# A two-helix minibinder on a TF-B3 domain-containing protein

The surface this binder covers has two parts: a largely hydrophobic helical patch near the end of the target chain, and a set of strands bearing charged side chains. The target is a TF-B3 domain-containing protein from Saliceae, possibly a single domain of it, and the binder is an 82-residue minibinder that engages it with two helices.

Target sequence: MEFELVNKKLTRTDIKSCLVYPTGNLRHFQMVQGQNPISLAARDPTGRVWEFKLCTRNRGRYWKPVIRGDWLKYVRKNGLKVNDSIILTKVEDAENGVSYNIRVEPNLELAIYSHFS

Starting binder: SEAEVKRLTAQIWRLTEKNQPVLAYMIRLQKKAKKAEASGKDSKGIKKKIAKLKKEFFRDLAELRKLKRQLRQAKAELAAAQ

This is the structural model for those sequences.
Amino acid sequence: MEFELVNKKLTRTDIKSCLVYPTGNLRHFQMVQGQNPISLAARDPTGRVWEFKLCTRNRGRYWKPVIRGDWLKYVRKNGLKVNDSIILTKVEDAENGVSYNIRVEPNLELAIYSHFS
Amino acid sequence: SEAEVKRLTAQIWRLTEKNQPVLAYMIRLQKKAKKAEASGKDSKGIKKKIAKLKKEFFRDLAELRKLKRQLRQAKAELAAAQ
Repeated sequence: MEFELVNKKLTRTDIKSCLVYPTGNLRHFQMVQGQNPISLAARDPTGRVWEFKLCTRNRGRYWKPVIRGDWLKYVRKNGLKVNDSIILTKVEDAENGVSYNIRVEPNLELAIYSHFS
Repeated sequence: SEAEVKRLTAQIWRLTEKNQPVLAYMIRLQKKAKKAEASGKDSKGIKKKIAKLKKEFFRDLAELRKLKRQLRQAKAELAAAQ
């Protein structure tokens, strides 16, 4: 069974700092006190594994979960721009356990406008 | 339906994968054309190839917009039925 953890259009913050994680999708993780950050070994379509860290911090009443670790390396390697999208998924398989996948959905319309008129 | 969402998602993915290398190729051709022009060389053949690829690319981009609209609608209908 495959679950979308992130399917979003990237913002400037995502590109420059860390990937803002959708708070509602924290339900896909059992958040145990003291398990911060959560390691996510995500495989891309080339077979390369990226070590992401899902960080959830208690700074008062609200948490803003973000993905760090290899995230900025992933951004640079893939040349990600504002308004490209990424899809990060969790796969749960009774036989193979839990795995994670990440892929890019480039903004083809924006890219062609930036290079052609 | 859930089957409709899966079909549309697969179509969008296939069309996106098709066009990523096409865009990269067009960008390389444009750089080649600009280099030829800077050297006073003919670039008409390169520009004709770019124009053909652009026509096909924009056709596929219009199809992607259509598929994404359909996918948003199918997802909304599925969510409302649940």

All structures and binding outcomes here are computed, and none has been checked by experiment. Each design is made from the running best, initially the starting binder, and mutations always refer to the binder.

## The helical patch and its approaches

The first design carries K68Y, replacing a helix 2 lysine that forms a salt bridge with target E105. With K68Y in place, predicted binding is far weaker than for the running best. No reliable binding pose emerges, and the mutation is dropped. Tyrosine cannot supply the positive charge, which may contribute.

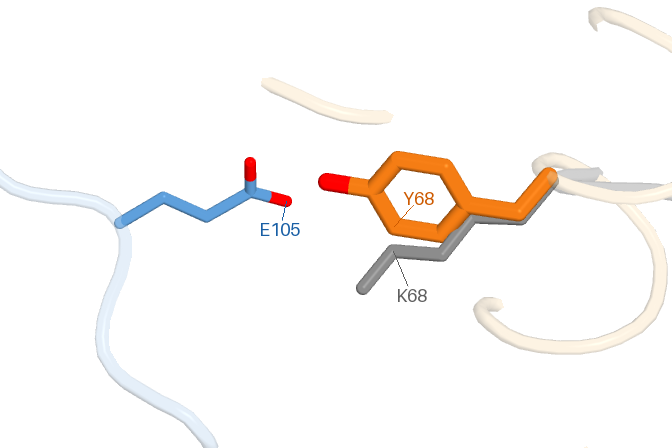
K68Y near target E105, overlaid on the earlier pose, with the old side chain gray, the new one orange and the target's residues blue. Only one of the repeated predictions is pictured each time, with dashes for its possible hydrogen bonds; only those that persist from model to model count as bonds in the text.

L23I changes a helix 1 leucine that rests against target I112. When introduced into this binder, L23I is predicted to impair binding severely, and it is discarded. The binder cannot be placed with confidence. Isoleucine is as large as leucine but branches next to the backbone, so shape or helix preference may matter here.

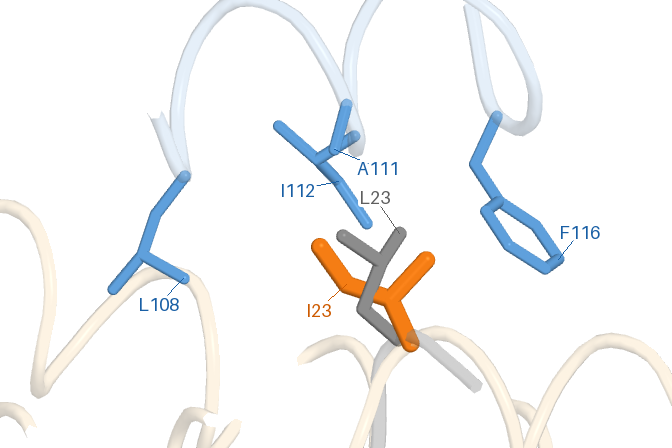
L23I among target L108, A111, I112 and F116.

Q30L/F58W/L61E spans both helices. Binder Q30 hydrogen-bonds to the target's H115 backbone and touches its F116, while binder F58 meets target I112 and binder L61 meets target L108 and E109. The model says the combination greatly weakens the interface, so it is dropped. The pose is uncertain. A carboxylate beside target E109 could be repelled, but no single mutation can be blamed.

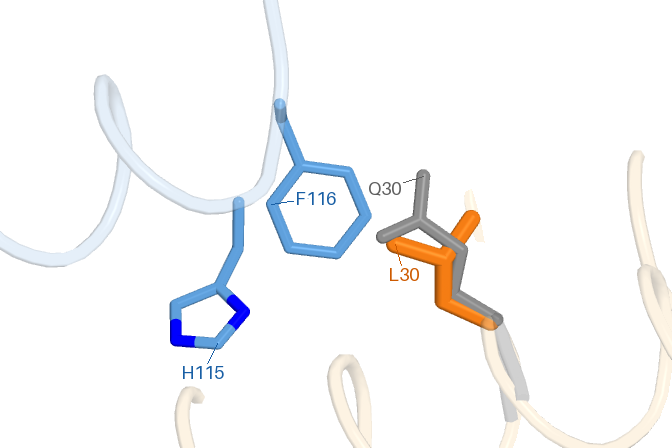
Q30L near target H115 and F116, overlaid on the earlier pose.

Q20A shortens a helix 1 glutamine lying against P106, in a target loop. Binding-wise, the variant is predicted to be essentially unchanged, and the running best stands. Alanine only grazes target P106 and L108, suggesting that the glutamine's amide adds little.

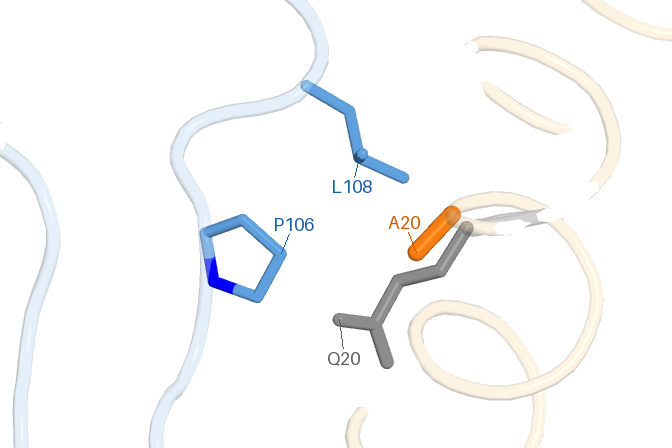
Q20A beside target P106 and L108.

Q20V puts valine in place of that same glutamine against target P106. The predicted effect on binding is favorable, and this becomes the running best. Valine only brushes target P106 and L108, but binder L23 gains contact with target A111. The benefit may come from how the neighboring residues settle.

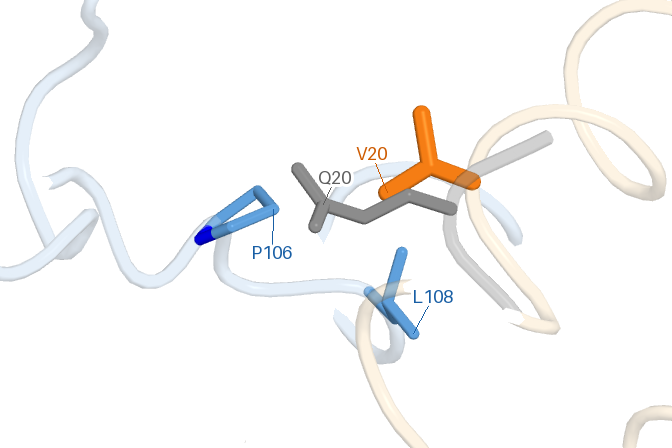
Q20V beside target P106 and L108.

In I27A/Q30M/L64Q, the first two positions face target H115 and F116 from helix 1, while binder L64 on helix 2 skims target L108. Modelled binding strength seems lower than for the running best, which stays. Alanine no longer reaches target F116, methionine keeps both neighbors without the hydrogen bond, and the new glutamine grazes target E105. Binder F58 also loses target Y113. Any of these changes could contribute.

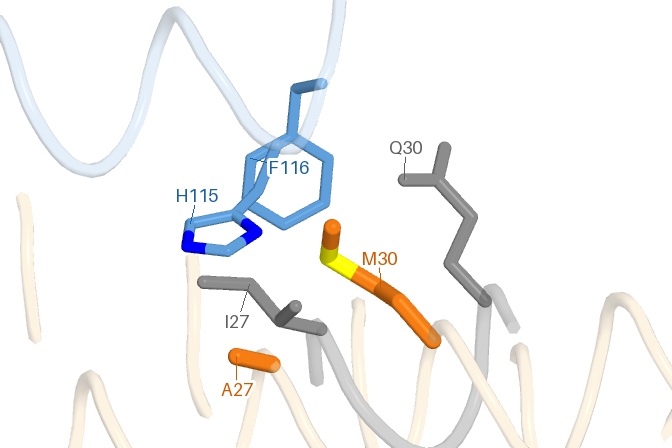
Q30M and I27A beside target H115 and F116.

## The strand surface

W13Y exchanges a helix 1 tryptophan that lies against target P45 and R103. With W13Y in place, predicted binding is stronger than for the running best, and the mutation is kept. Tyrosine retains only target R103. Aromatic rings pack well along arginine, but these contacts do not explain why the smaller ring is preferred.

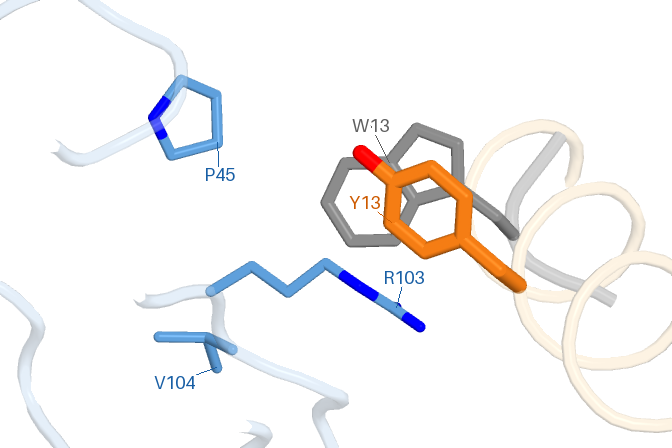
W13Y with target P45, R103 and V104.

T9N alters a threonine one turn earlier, in light contact with target E4 and R103. In this binder, it has no appreciable effect on computed binding and is not kept. Asparagine makes the same glancing contacts, so the two small polar residues appear interchangeable.

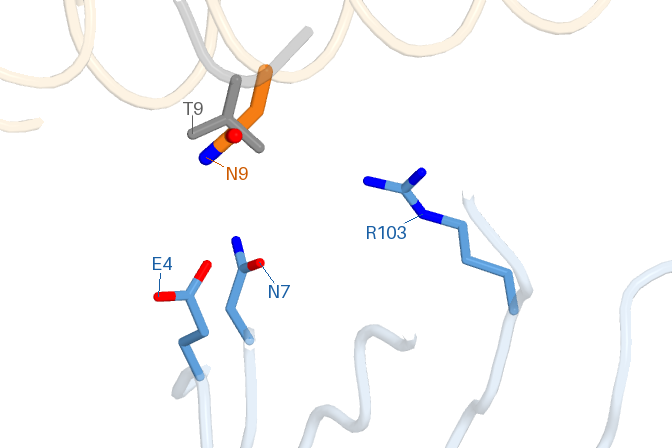
T9N near target E4, N7 and R103.

E2R/A10D/K35A changes three helix 1 residues that lack any steady contact with the target. The model says it strengthens the interface, and all three mutations carry forward. Binder D10 forms a salt bridge with target R103, binder R2 brushes target M1 and F3, and binder A35 remains out of contact. Binder K6 also pairs with target E2, and binder T16 reaches target E105. Better charge matching is a plausible cause, although no mutation is tested alone.

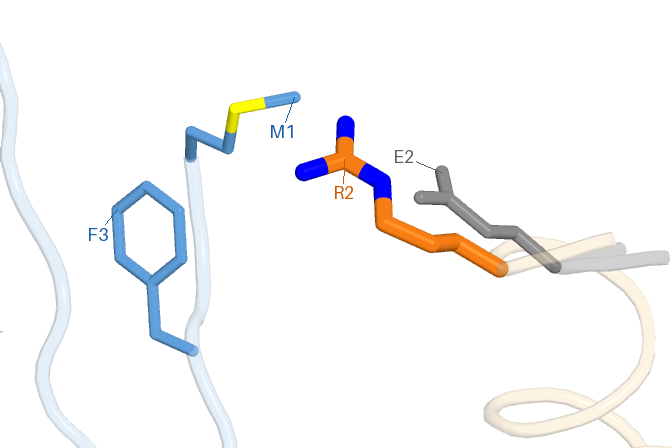
E2R near target M1 and F3.

## Along the target helix

L23V shortens the leucine now nestled against target A111 and I112. The variant's predicted binding is impaired, so leucine stays. Valine contacts target L108 and I112, and binder M26 gains target I112, but binder F58 and L61 lose target I112 and L108, respectively. Like isoleucine, valine branches next to the backbone, which may disturb packing across both helices.

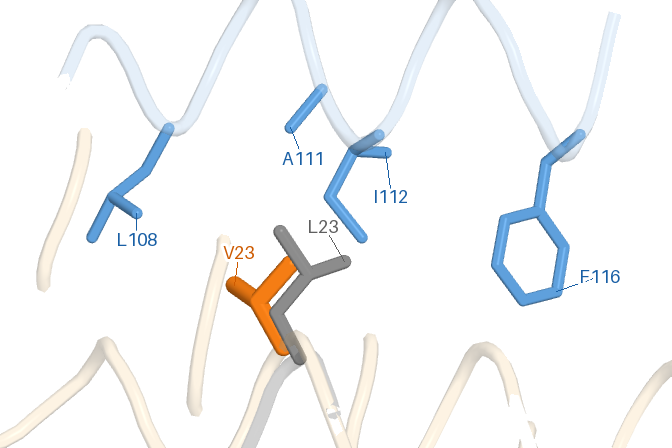
L23V among target L108, A111, I112 and F116.

N19E replaces a helix 1 asparagine at the fringe of target L108. Its computed effect on binding is unfavorable, and it is dropped. Glutamate makes the same faint contact, so the contacts offer no explanation, though a charge beside a hydrophobic patch may be costly.

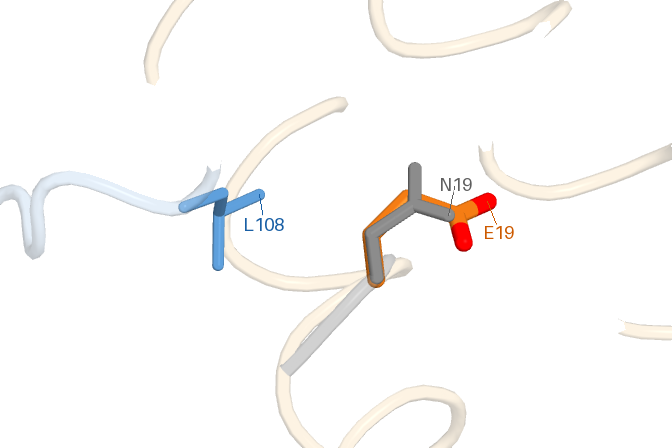
N19E beside target L108.

D10A/I27A/R65K changes the aspartate paired with target R103, the isoleucine against target H115 and F116, and a helix 2 arginine paired with target E109. Predicted binding strength seems lower than for the running best, which is retained. Lysine preserves its salt bridge, but the alanines give up target R103 and F116. Binder K6 also loses target E2, and binder T16 loses target E105 and L108. Both parts of the interface appear to loosen, though the individual costs cannot be separated.

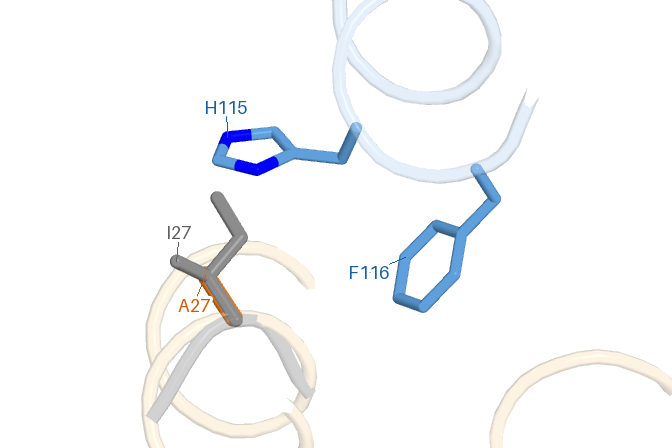
I27A beside target H115 and F116.

D10E/L23W lengthens the acid paired with target R103 and enlarges the residue against target A111 and I112. With both in place, expected binding is far weaker than for the running best, and neither is kept. There is no trustworthy pose. Tryptophan may overcrowd a closely fitted site, but the glutamate could share responsibility.

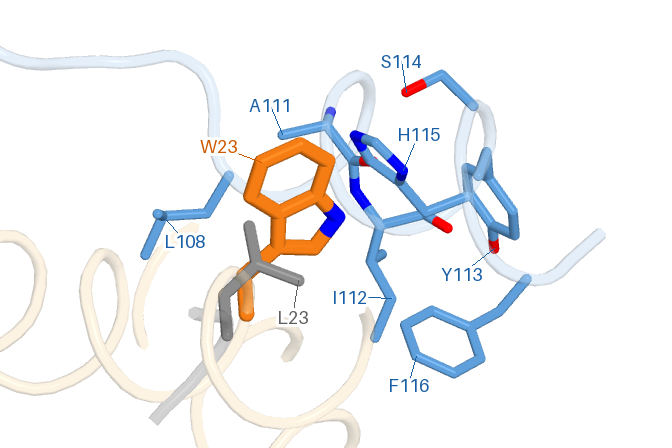
L23W overlaid on the earlier pose, near target L108, A111, I112 and F116.

T16K/M26L changes two helix 1 residues: threonine against target E105, P106 and L108, and methionine against target F116. Introduced together, they are predicted to impair binding severely and are discarded. The binder finds no dependable placement. Lysine may be too long for its site, or leucine may lack methionine's reach.

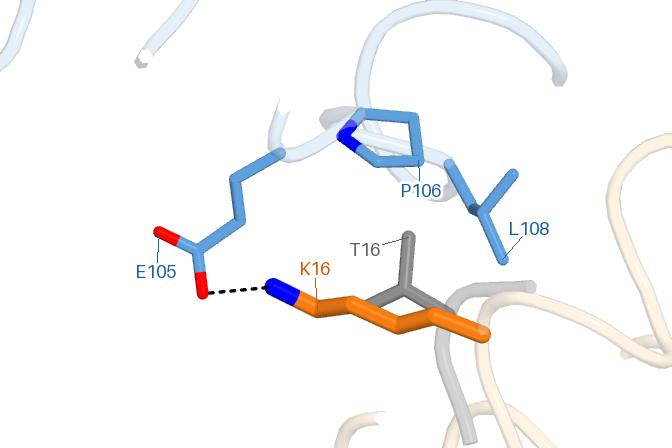
T16K with target E105, P106 and L108.

Q30K/K54M alters one residue on each helix, both currently resting on target F116. The model says the pair strengthens the interface, making this the running best. Binder K30 keeps that contact and hydrogen-bonds to the backbone of target H115, while binder M54 covers target I112 and F116. A hydrogen-bond donor at the helix end and an uncharged chain on the hydrophobic patch both seem suitable, but their shares are unknown.

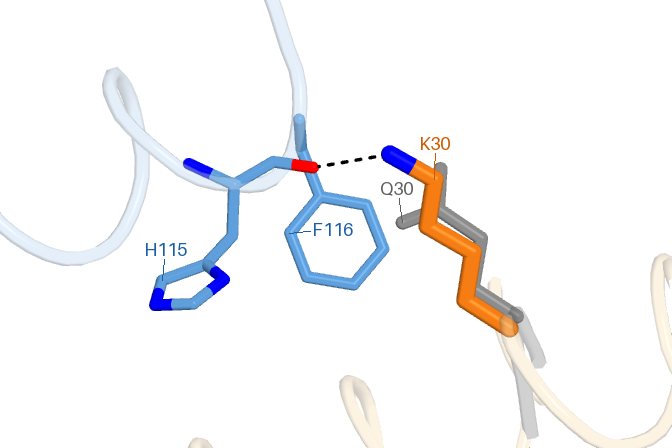
Q30K beside target H115 and F116.

## The rim and its surroundings

T9Y/M54L/K68Y replaces a threonine skimming target E4, N7, I87 and R103, the methionine on target I112 and F116, and a lysine now only grazing target E105. Binding-wise, the variant is predicted to be badly impaired and is dropped. Binder L54 and Y68 keep their predecessors' contacts, but binder Y9 has no steady partner. The salt bridges to target E2 and R103 disappear, and binder T16 loses target E105. The added bulk may displace helix 1 from the strands.

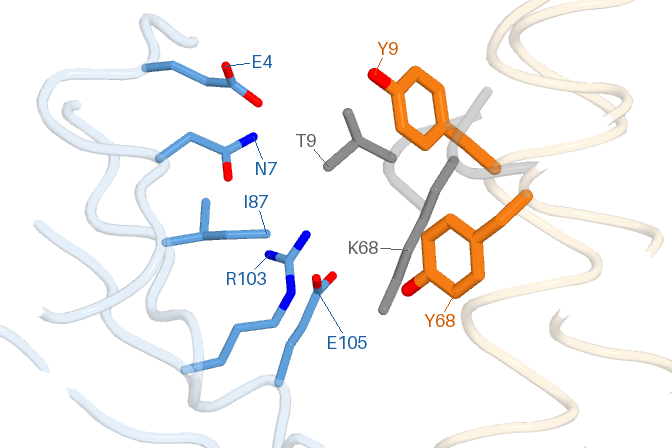
T9Y and K68Y with target E4, N7, I87, R103 and E105.

K32Q neutralizes a helix 1 lysine with no lasting target contact. Its predicted effect on binding is essentially null, and the running best stands. Glutamine also stays clear of the target, which probably explains the indifference.

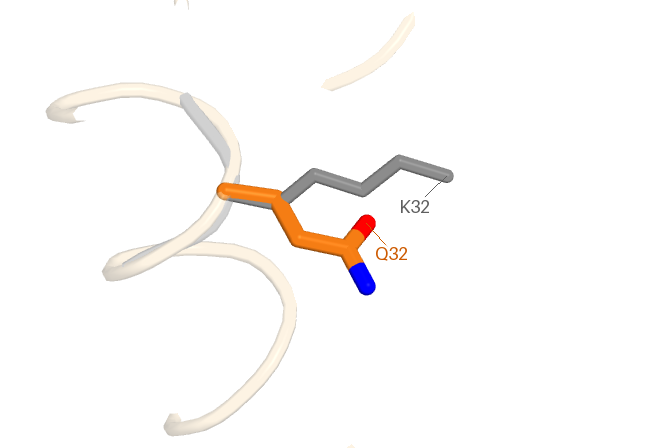
K32Q, with no target residue close enough to draw.

K75Q neutralizes a helix 2 lysine that forms a salt bridge with target E4. Modelled binding strength seems lower than for the running best, so lysine stays. Glutamine only brushes target E4 and N7. Binder K68 regains its bridge to target E105, apparently without making up the loss.

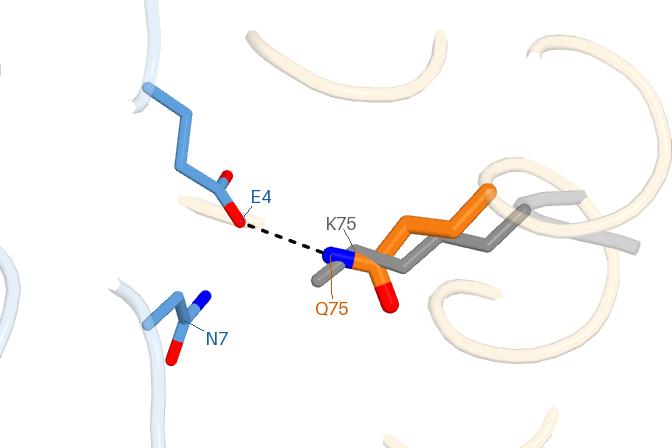
K75Q near target E4 and N7.

## What the target surface asks of a binder

The best design overall carries E2R/A10D/W13Y/Q20V/Q30K/K35A/K54M. It is predicted to bind far better than the starting binder, with a confidently modelled interface.

Final binder: SRAEVKRLTDQIYRLTEKNVPVLAYMIRLKKKAKAAEASGKDSKGIKKKIAKLMKEFFRDLAELRKLKRQLRQAKAELAAAQ

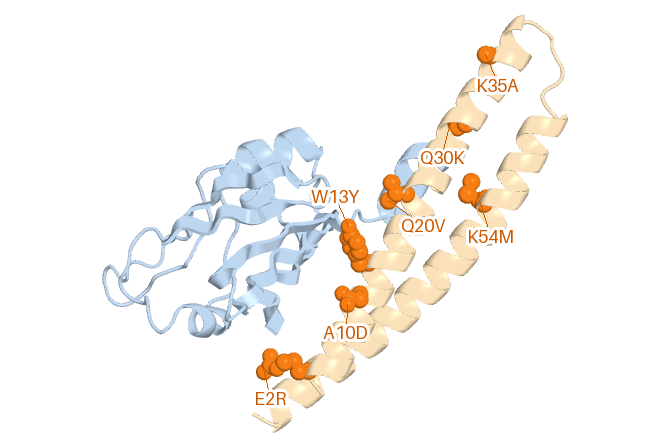
The final complex, with the target pale blue, the binder pale orange and side chains that differ from the start as orange spheres.

The predictions favor hydrophobic cover over target L108, A111, I112, Y113 and F116, supplied by binder L23, M26, I27, M54, F57, F58 and L61. Leucine is preferred at binder position 23. At one end of this patch, binder K30 donates a hydrogen bond to the target's H115 backbone. At the other, the compact binder residues T16 and V20 meet target P106, and binder Y13 lays its ring against target R103.

Around that center, the predictions favor complementary charges: binder K6 with target E2, binder D10 with target R103, binder R65 with target E109, and binder K75 with target E4. Only the last pair is probed by a single mutation.

On the binder, the predictions argue against isoleucine or valine at 23, glutamate at 19, tyrosine at 68 and loss of the charge at 75. More tentatively, because the evidence comes from combined mutations, they disfavor alanine at 27 and bulkier side chains at 9, 16 and 23.